# Substitutions in a minibinder against a ribonucleotide reductase ATP-cone domain

The target was the ATP-cone domain of the ribonucleoside-diphosphate reductase large subunit from *Dictyostelium discoideum*.

Target sequence: MYVVKRDGTKENVSFDKITSRISFLCEMEPKLNSDIVDPIEVAQKVVSGVFPGVKTTELDNLAAETAAYMSTRHPDYGILAARISVSNLHKQTSK

Starting binder sequence: SAAAAKAARAVAGFLNFKLEEAQEATSEDDVLDIKDELEMLLDFAQKNPSLKPDILRDMRKVLAAVGQNYGDMPETQAMVRKVDAN

Predicted structure:
Amino acid sequence: MYVVKRDGTKENVSFDKITSRISFLCEMEPKLNSDIVDPIEVAQKVVSGVFPGVKTTELDNLAAETAAYMSTRHPDYGILAARISVSNLHKQTSK
Amino acid sequence: SAAAAKAARAVAGFLNFKLEEAQEATSEDDVLDIKDELEMLLDFAQKNPSLKPDILRDMRKVLAAVGQNYGDMPETQAMVRKVDAN
């Protein structure tokens, strides 16, 4: 399974890469509650929604939407969703 | 502590993937994406002094890999200077 980058090239989807990004975002100040927020579960739900040829921008947005949906469990997931969304915007405007 | 160890593992894992991305970068867009994430990591390191030396060491590895093909980009040079200043 692969994603399509902004320049049109292909990259294989990596569960561990998705998990590592979410884990890092959970450790940013202020740190999210590690007893409640589970980056592995977020990554699992993201990967379950991925289709072959999804664009990296669509994958990034899916990650934000997944965390936002999980905010019904705990508001820290809402903060995670906001962090993912801000990170996505930086990639779009970093020129 | 257990919390510090968890943070160290999360950051180390993220930086290992940034190193792979740097080694496989094929465009300036790839480099700009890496640079943006390294800026977030630098801010994190400044707020977490016990982890800072390990984070900076790993960031230097990423920047060395970027530098092999994209060292002439001003953004690469600026990031190297920011890391060296810390």

All structures and effects on binding described here were predicted by computation, and none was measured experimentally.

## 1. Lys6 to Gln, Gly13 to Leu and Lys47 to Arg

With Lys6 changed to Gln, Gly13 to Leu and Lys47 to Arg, the binder was predicted to bind less readily than the starting design. In its first helix, Lys6 had grazed target Glu27 and Ser34, and Gly13 target Ser20; in its second, Lys47 had just reached target Glu29. The mutant could not be placed reliably on the target, and no substitution could be blamed individually. The starting design remained the incumbent.

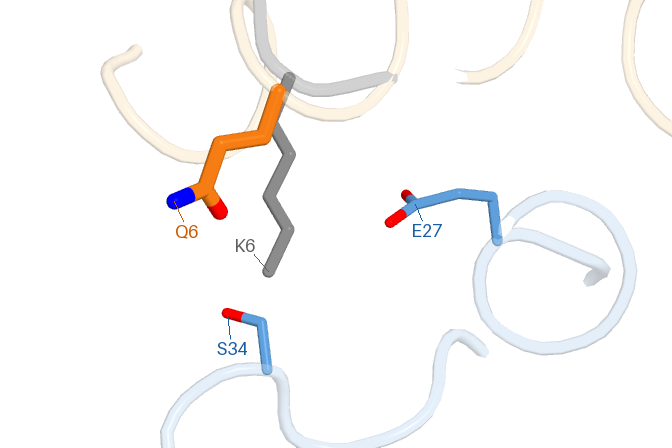
Lys6 to Gln near target Glu27 and Ser34, with the old side chain in gray, the new in orange and target residues in blue. The close-ups each come from a single predicted structure, whose polar contacts are dashed; a bond that most other predictions lack is treated as absent in the text.

## 2. Leu41 to Val

According to the prediction, Leu41 to Val made the binder far better at holding the target. Both side chains, projecting from the second helix, lay against target Phe24, so the contacts alone did not explain the gain. The shorter valine may have fitted beside the aromatic ring with less crowding. This mutant became the incumbent.

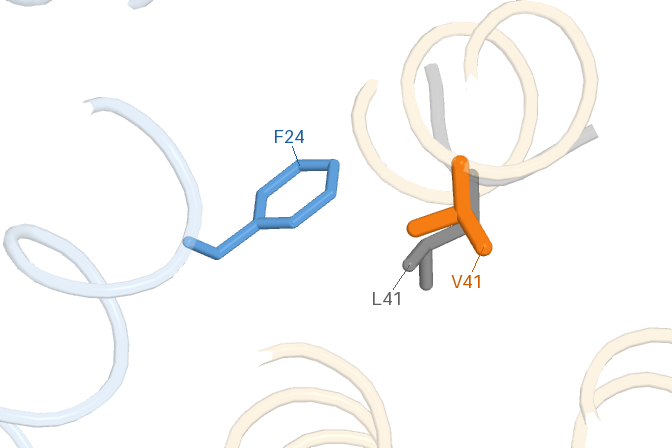
Leu41 to Val beside target Phe24.

## 3. Lys6 to Met

Under Lys6 to Met, computed affinity fell sharply, and no dependable bound arrangement emerged. The lysine had only skirted target Glu27 and Ser34, but charges attract without close packing. Since methionine is similarly long but neutral, the loss of attraction to the glutamate was a plausible cause, consistent with the earlier mutant carrying neutral Gln6. Lys6 was retained.

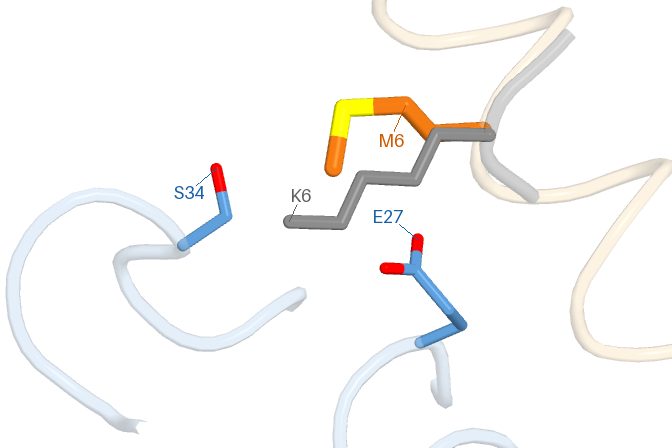
Lys6 to Met near target Glu27 and Ser34.

## 4. Asp33 to Gln

Taken alone, the Asp33 to Gln mutant was expected to bind less tightly than the incumbent. Asp33, in the second helix, had formed a salt bridge with target Arg6 and rested against target Lys91, whereas glutamine merely brushed that lysine. Binder Met40 gained contact with target Phe24, but this apparently did not offset removing an acid from between basic residues. The substitution was dropped.

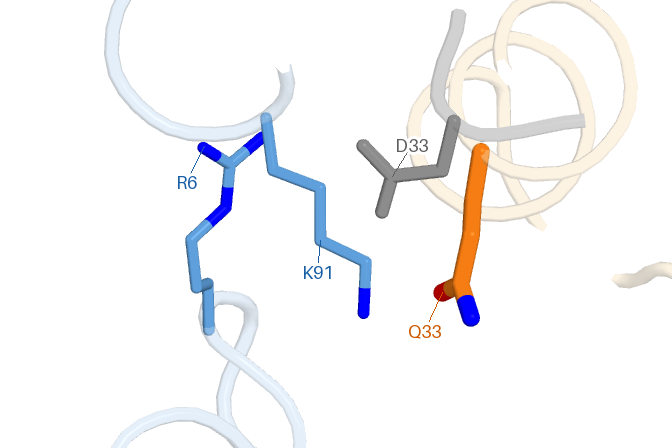
Asp33 to Gln with target Arg6 and Lys91.

## 5. Ala10 to Val

For Ala10 to Val, modelled binding was stronger. Alanine at this first-helix position had met only target Ser23, while valine also reached target Phe24 and Glu27, probably filling spare room with its added methyl groups. Elsewhere, binder Phe14 gained a backbone hydrogen bond with target Ser20, and binder Leu32 and Met40 met target Ser94 and Phe24, respectively, although binder Ala7 lost its packing against target Glu27. Val10 was carried forward.

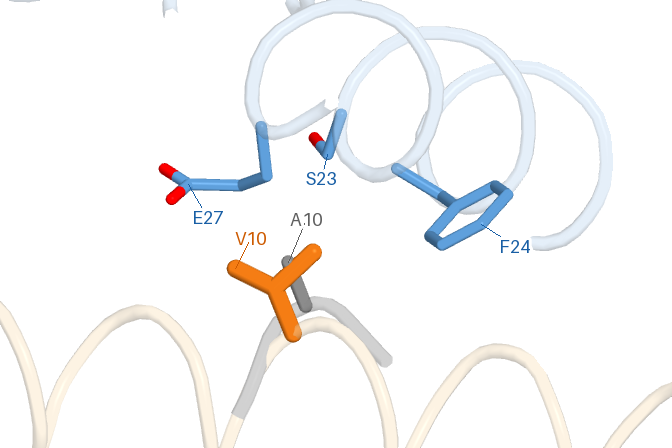
Ala10 to Val with target Ser23, Phe24 and Glu27.

## 6. Val10 to Pro

With Val10 changed to Pro, the binder was predicted to bind far less readily. Valine had sat against target Ser23, Phe24 and Glu27, but the mutant yielded no trustworthy complex. Proline lacks the amide hydrogen needed for helical hydrogen bonding and probably distorted the first helix. The incumbent stood.

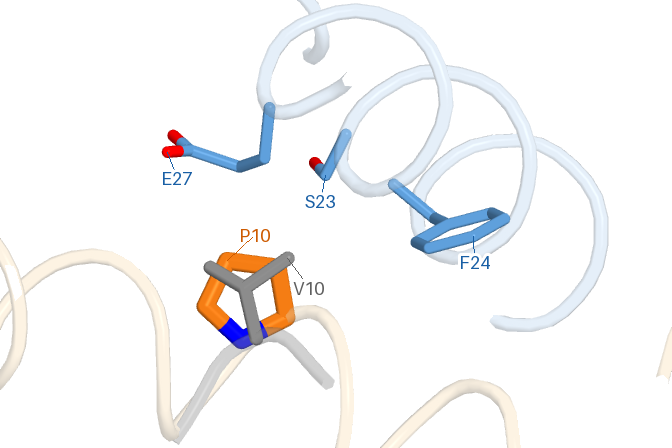
Val10 to Pro with target Ser23, Phe24 and Glu27.

## 7. Glu75 to Gln

According to the prediction, Glu75 to Gln left the binder about as good at holding the target. This fourth-helix position made only glancing contact with target Lys95 in either form, suggesting that its charge mattered little. Binder Asp36 gained a hydrogen bond to target Ser94, and binder Met40 a contact with target Ser87, without evident benefit. Glu75 was kept.

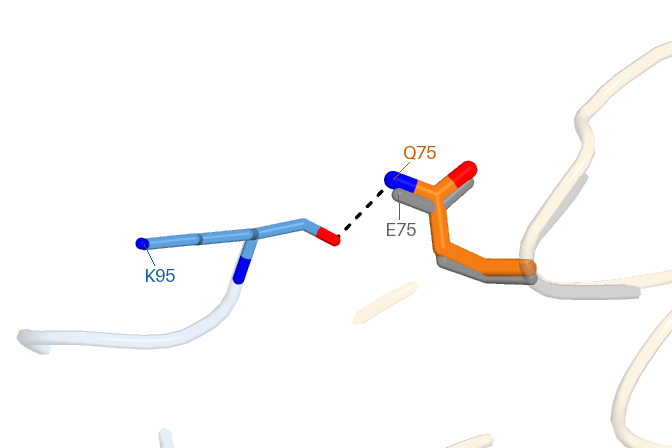
Glu75 to Gln near target Lys95.

## 8. Asp36 to Val

Under Asp36 to Val, predicted affinity rose. The aspartate, in the second helix, had lain against target His90, and valine extended this contact to target Lys91. Binder Glu37 also gained packing and a salt bridge with that lysine, while binder Met40 met target Ser87. A nonpolar residue may have better suited the histidine ring and the lysine's hydrocarbon stem, leaving the charged tip to Glu37. The mutant replaced the incumbent.

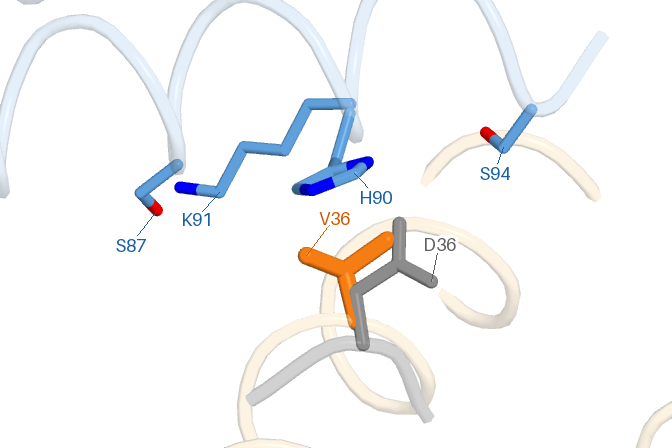
Asp36 to Val with target Ser87, His90, Lys91 and Ser94.

## 9. Asp29 to Asn, Leu32 to Met and Asn48 to Arg

Taken together, Asp29 to Asn, Leu32 to Met and Asn48 to Arg were expected to loosen binding. In the second helix, Asn29 stayed against target Arg6 and added a backbone hydrogen bond there, but lost the aspartate's packing and salt bridge with target Lys95. Met32 kept the leucine's contact with that lysine and added target Ser94.

In the binder's loops, Arg48 turned a marginal contact with target Glu29 into a salt bridge and hydrogen-bonded to the backbone of target Glu27, while Thr26 gained a hydrogen bond to target Thr9. The lost charge pair may have outweighed these additions, but the effects could not be separated. None of the substitutions was kept.

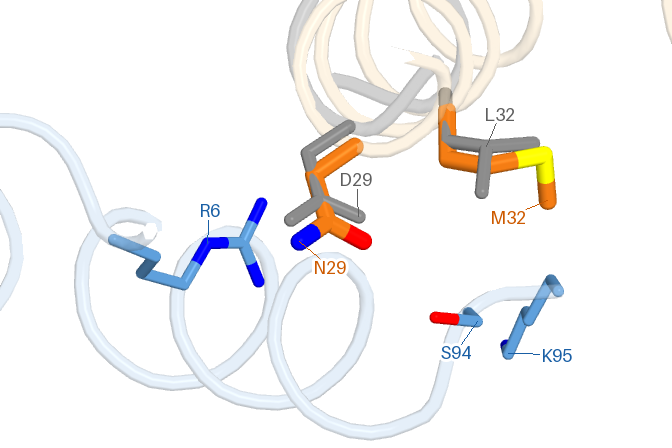
Asp29 to Asn and Leu32 to Met with target Arg6, Ser94 and Lys95.

## 10. Phe17 to Ser

For Phe17 to Ser, computed binding was essentially steady. The first-helix ring had covered target Asp16, Lys17 and Ser20, whereas serine only hydrogen-bonded to the last. Binder Phe14 lost its backbone hydrogen bond with target Ser20, and binder Thr26 gained a hydrogen bond to target Thr9. The ring appeared dispensable on this polar surface, but the incumbent was unchanged.

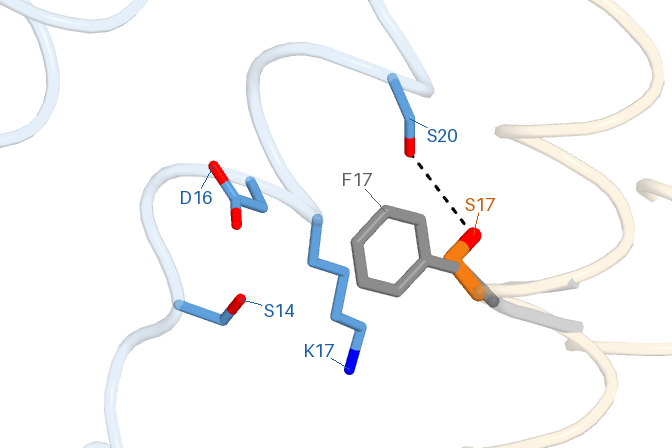
Phe17 to Ser with target Ser14, Asp16, Lys17 and Ser20.

## 11. Val11 to Ala

With Val11 changed to Ala, the binder was predicted to bind much as before. Valine, in the first helix, had pressed against target Phe24, which alanine scarcely reached. Other binder residues around that ring presumably supplied enough packing. The substitution was not adopted at this step.

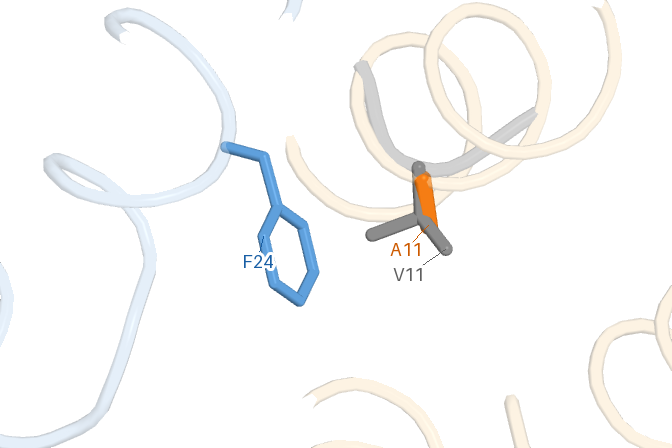
Val11 to Ala beside target Phe24.

## 12. Phe14 to Ile, Glu21 to Arg and Leu32 to Val

According to the prediction, Phe14 to Ile, Glu21 to Arg and Leu32 to Val made the binder far worse at holding the target, and its placement became uncertain. In the first helix, Phe14 had lain against target Arg21 and Phe24, and Glu21 had formed a salt bridge with target Lys17; in the second, Leu32 had touched target Lys95. Loss of the ring, repulsion from the reversed charge and shorter reach at position 32 could each have contributed. The mutant was set aside.

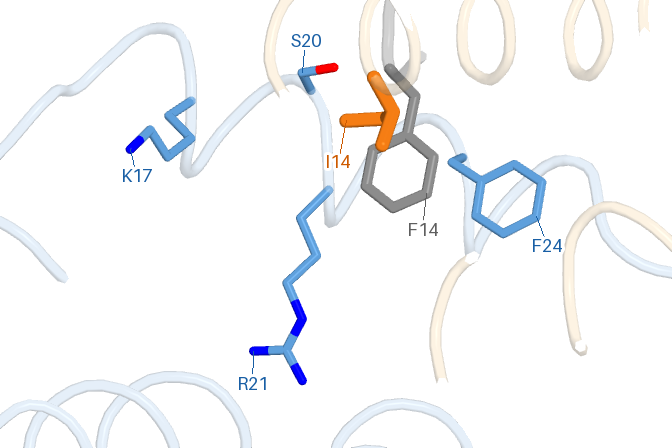
Phe14 to Ile, overlaid on the incumbent's pose, with target Lys17, Ser20, Arg21 and Phe24.

## 13. Glu21 to Asp

Under Glu21 to Asp, modelled affinity held roughly steady. The shorter acid preserved the salt bridge with target Lys17, although it no longer packed along that residue and lay near the like charge of target Glu11. Charge therefore seemed more important here than length. The incumbent remained in place.

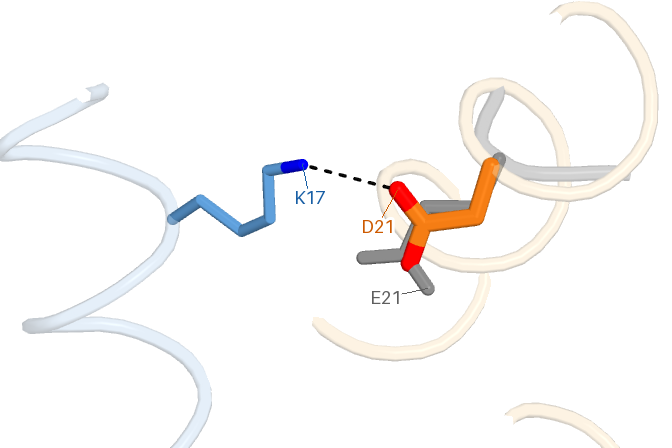
Glu21 to Asp beside target Lys17.

## 14. Asp30 to Asn

On its own, the Asp30 to Asn mutant was expected to bind far less tightly than the incumbent. Asp30, early in the second helix, had formed a salt bridge with target Lys5 despite the nearby negative charge of target Asp7. Asparagine only grazed target Lys5, Thr9 and Glu11.

In the adjoining binder loop, Thr26 lost its hydrogen bonds to target Lys5 and Asp7, and Ser27 its contact with the latter. Binder Glu21 approached the like-charged target Glu11, and a new salt bridge from binder Asp33 to target Lys5 did not compensate. Because asparagine nearly matches aspartate in shape, the charge probably anchored this region. Asp30 was retained.

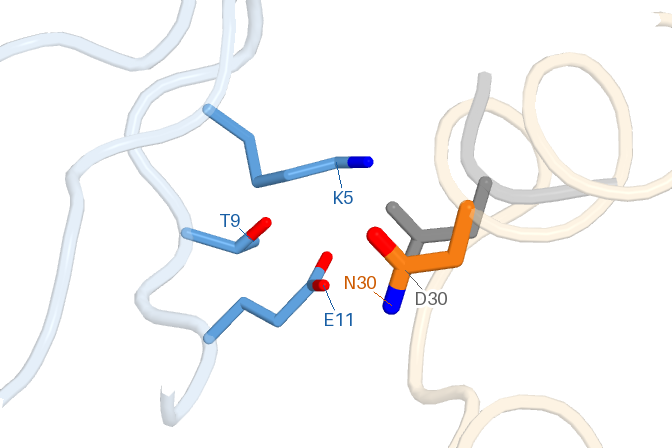
Asp30 to Asn with target Lys5, Thr9 and Glu11.

## 15. Thr26 to Asn

For Thr26 to Asn, predicted binding was weaker. The loop threonine had hydrogen-bonded to target Lys5 and Asp7, but asparagine held only the lysine. Binder Ser27 lost contact with target Asp7, binder Asp30 no longer lay close to that acid, and binder Glu21 neared target Glu11. Threonine's compact, hydroxyl-bearing side chain may have seated the loop more closely, and it was kept.

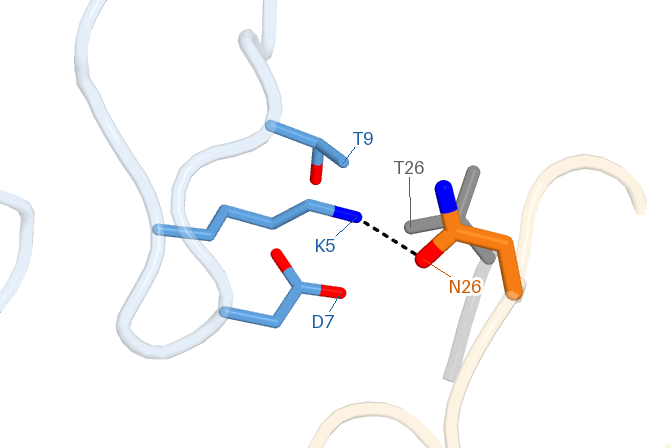
Thr26 to Asn with target Lys5, Asp7 and Thr9.

## 16. Val11 to Ala, Phe17 to Ser and Glu21 to Asp

With Val11 changed to Ala, Phe17 to Ser and Glu21 to Asp, the binder was predicted to bind more readily, although each substitution alone had made little difference. Ala11 scarcely reached target Phe24, and Ser17 retained only target Lys17 among the ring's former partners. Asp21 kept the salt bridge to that lysine while lying near target Glu11.

Binder Glu20 now rested against target Lys17, and binder Glu24 gained a backbone hydrogen bond with target Lys5, though it also approached target Glu11. Binder Phe14 lost its hydrogen bond with target Ser20, and binder Met40 its contact with target Phe24. Shortening several side chains together may have let the end of the first helix settle closer. The combination became the incumbent.

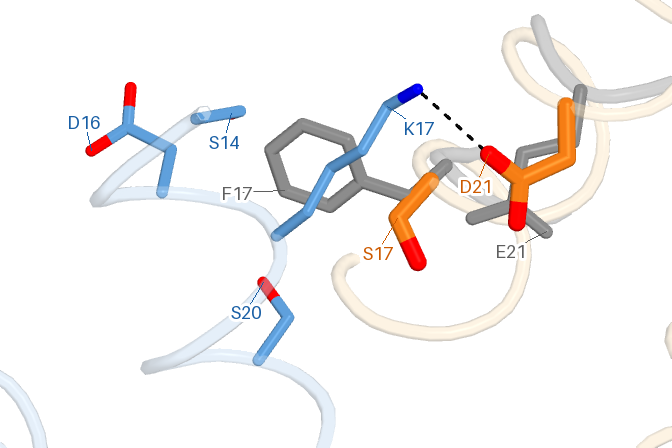
Phe17 to Ser and Glu21 to Asp with target Ser14, Asp16, Lys17 and Ser20.

## 17. Ala7 to Ile, Val10 to Glu and Phe14 to Ile

According to the prediction, Ala7 to Ile, Val10 to Glu and Phe14 to Ile made the binder much worse at holding the target, leaving no well-defined complex. Along the first helix, Ala7 had brushed target Glu27, Val10 had met target Ser23, Phe24 and Glu27, and Phe14 had covered target Arg21 and Phe24. Glu10 might have been repelled by target Glu27, and Ile14 had appeared in another strongly disfavored mutant, but no substitution was isolated. The incumbent stood.

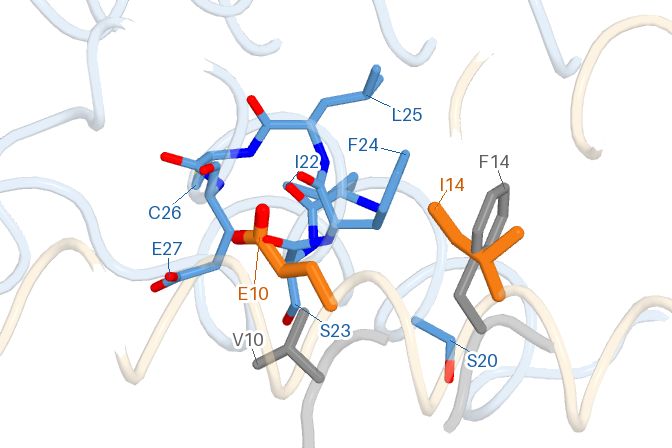
Val10 to Glu and Phe14 to Ile, overlaid on the incumbent's pose, with target residues including Ser20, Ser23, Phe24 and Glu27.

## 18. Asp30 to Thr

Under Asp30 to Thr, computed affinity went down. Threonine exchanged the packing and salt bridge with target Lys5 for a hydrogen bond to target Glu11, and binder Glu24 and Thr26 lost their hydrogen bonds with that lysine. Binder Asp29 took over the salt bridge, perhaps softening the loss, while binder Lys6 settled against target Glu27. As with asparagine, the missing charge was the likely cause, and Asp30 was kept.

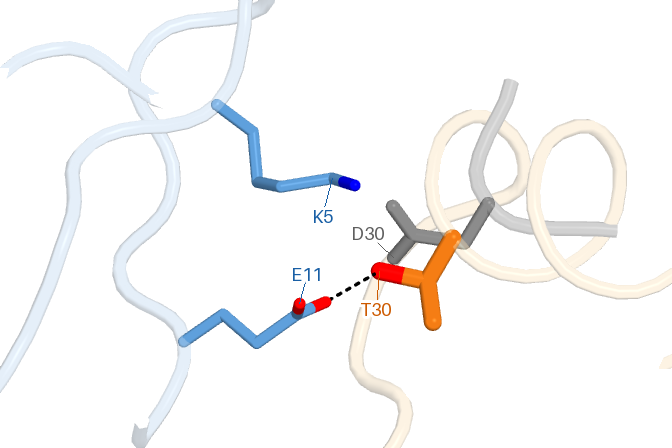
Asp30 to Thr with target Lys5 and Glu11.

## The final design and the preferences of the target

The best design overall was mutant 16, which was predicted to bind far better than the start. It carried Ala10 to Val, Val11 to Ala, Phe17 to Ser, Glu21 to Asp, Asp36 to Val and Leu41 to Val.

Final binder sequence: SAAAAKAARVAAGFLNSKLEDAQEATSEDDVLDIKVELEMVLDFAQKNPSLKPDILRDMRKVLAAVGQNYGDMPETQAMVRKVDAN

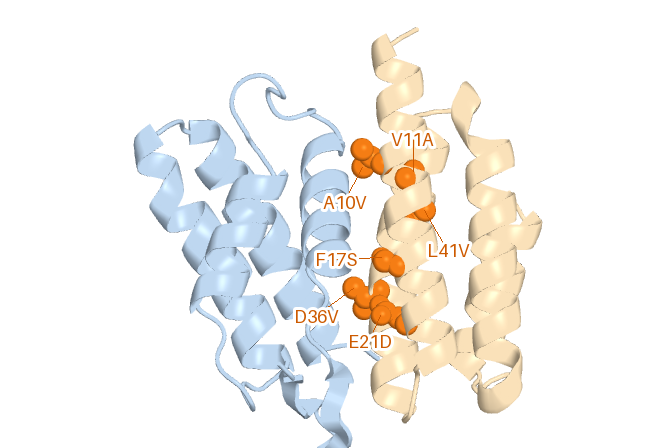
The final complex, with the target in pale blue, the binder in pale orange and side chains differing from the start as orange spheres.

The predictions favored a closely fitted nonpolar cluster around target Phe24, formed by binder Val10, Phe14, Val41 and Phe44. Valine outperformed alanine at position 10 and leucine at 41, suggesting that fit mattered more than bulk; neither phenylalanine was tested alone. Valine was also preferred to aspartate at binder position 36, against target His90 and Lys91.

Around this cluster, the models favored complementary charges: binder Asp30 for target Lys5, binder Asp33 for target Arg6, and binder Lys6 for target Glu27. Binder Glu37 paired with target Arg21 and Lys91, either acid served at binder position 21 opposite target Lys17, and threonine suited the hydrogen-bonding loop at binder position 26. Smaller side chains at binder positions 11, 17 and 21 helped together, though not singly. The predictions argued against neutralizing binder positions 6, 30 or 33, against proline at 10 and, less certainly, against an acid at 10 or removal of the aromatic ring at 14.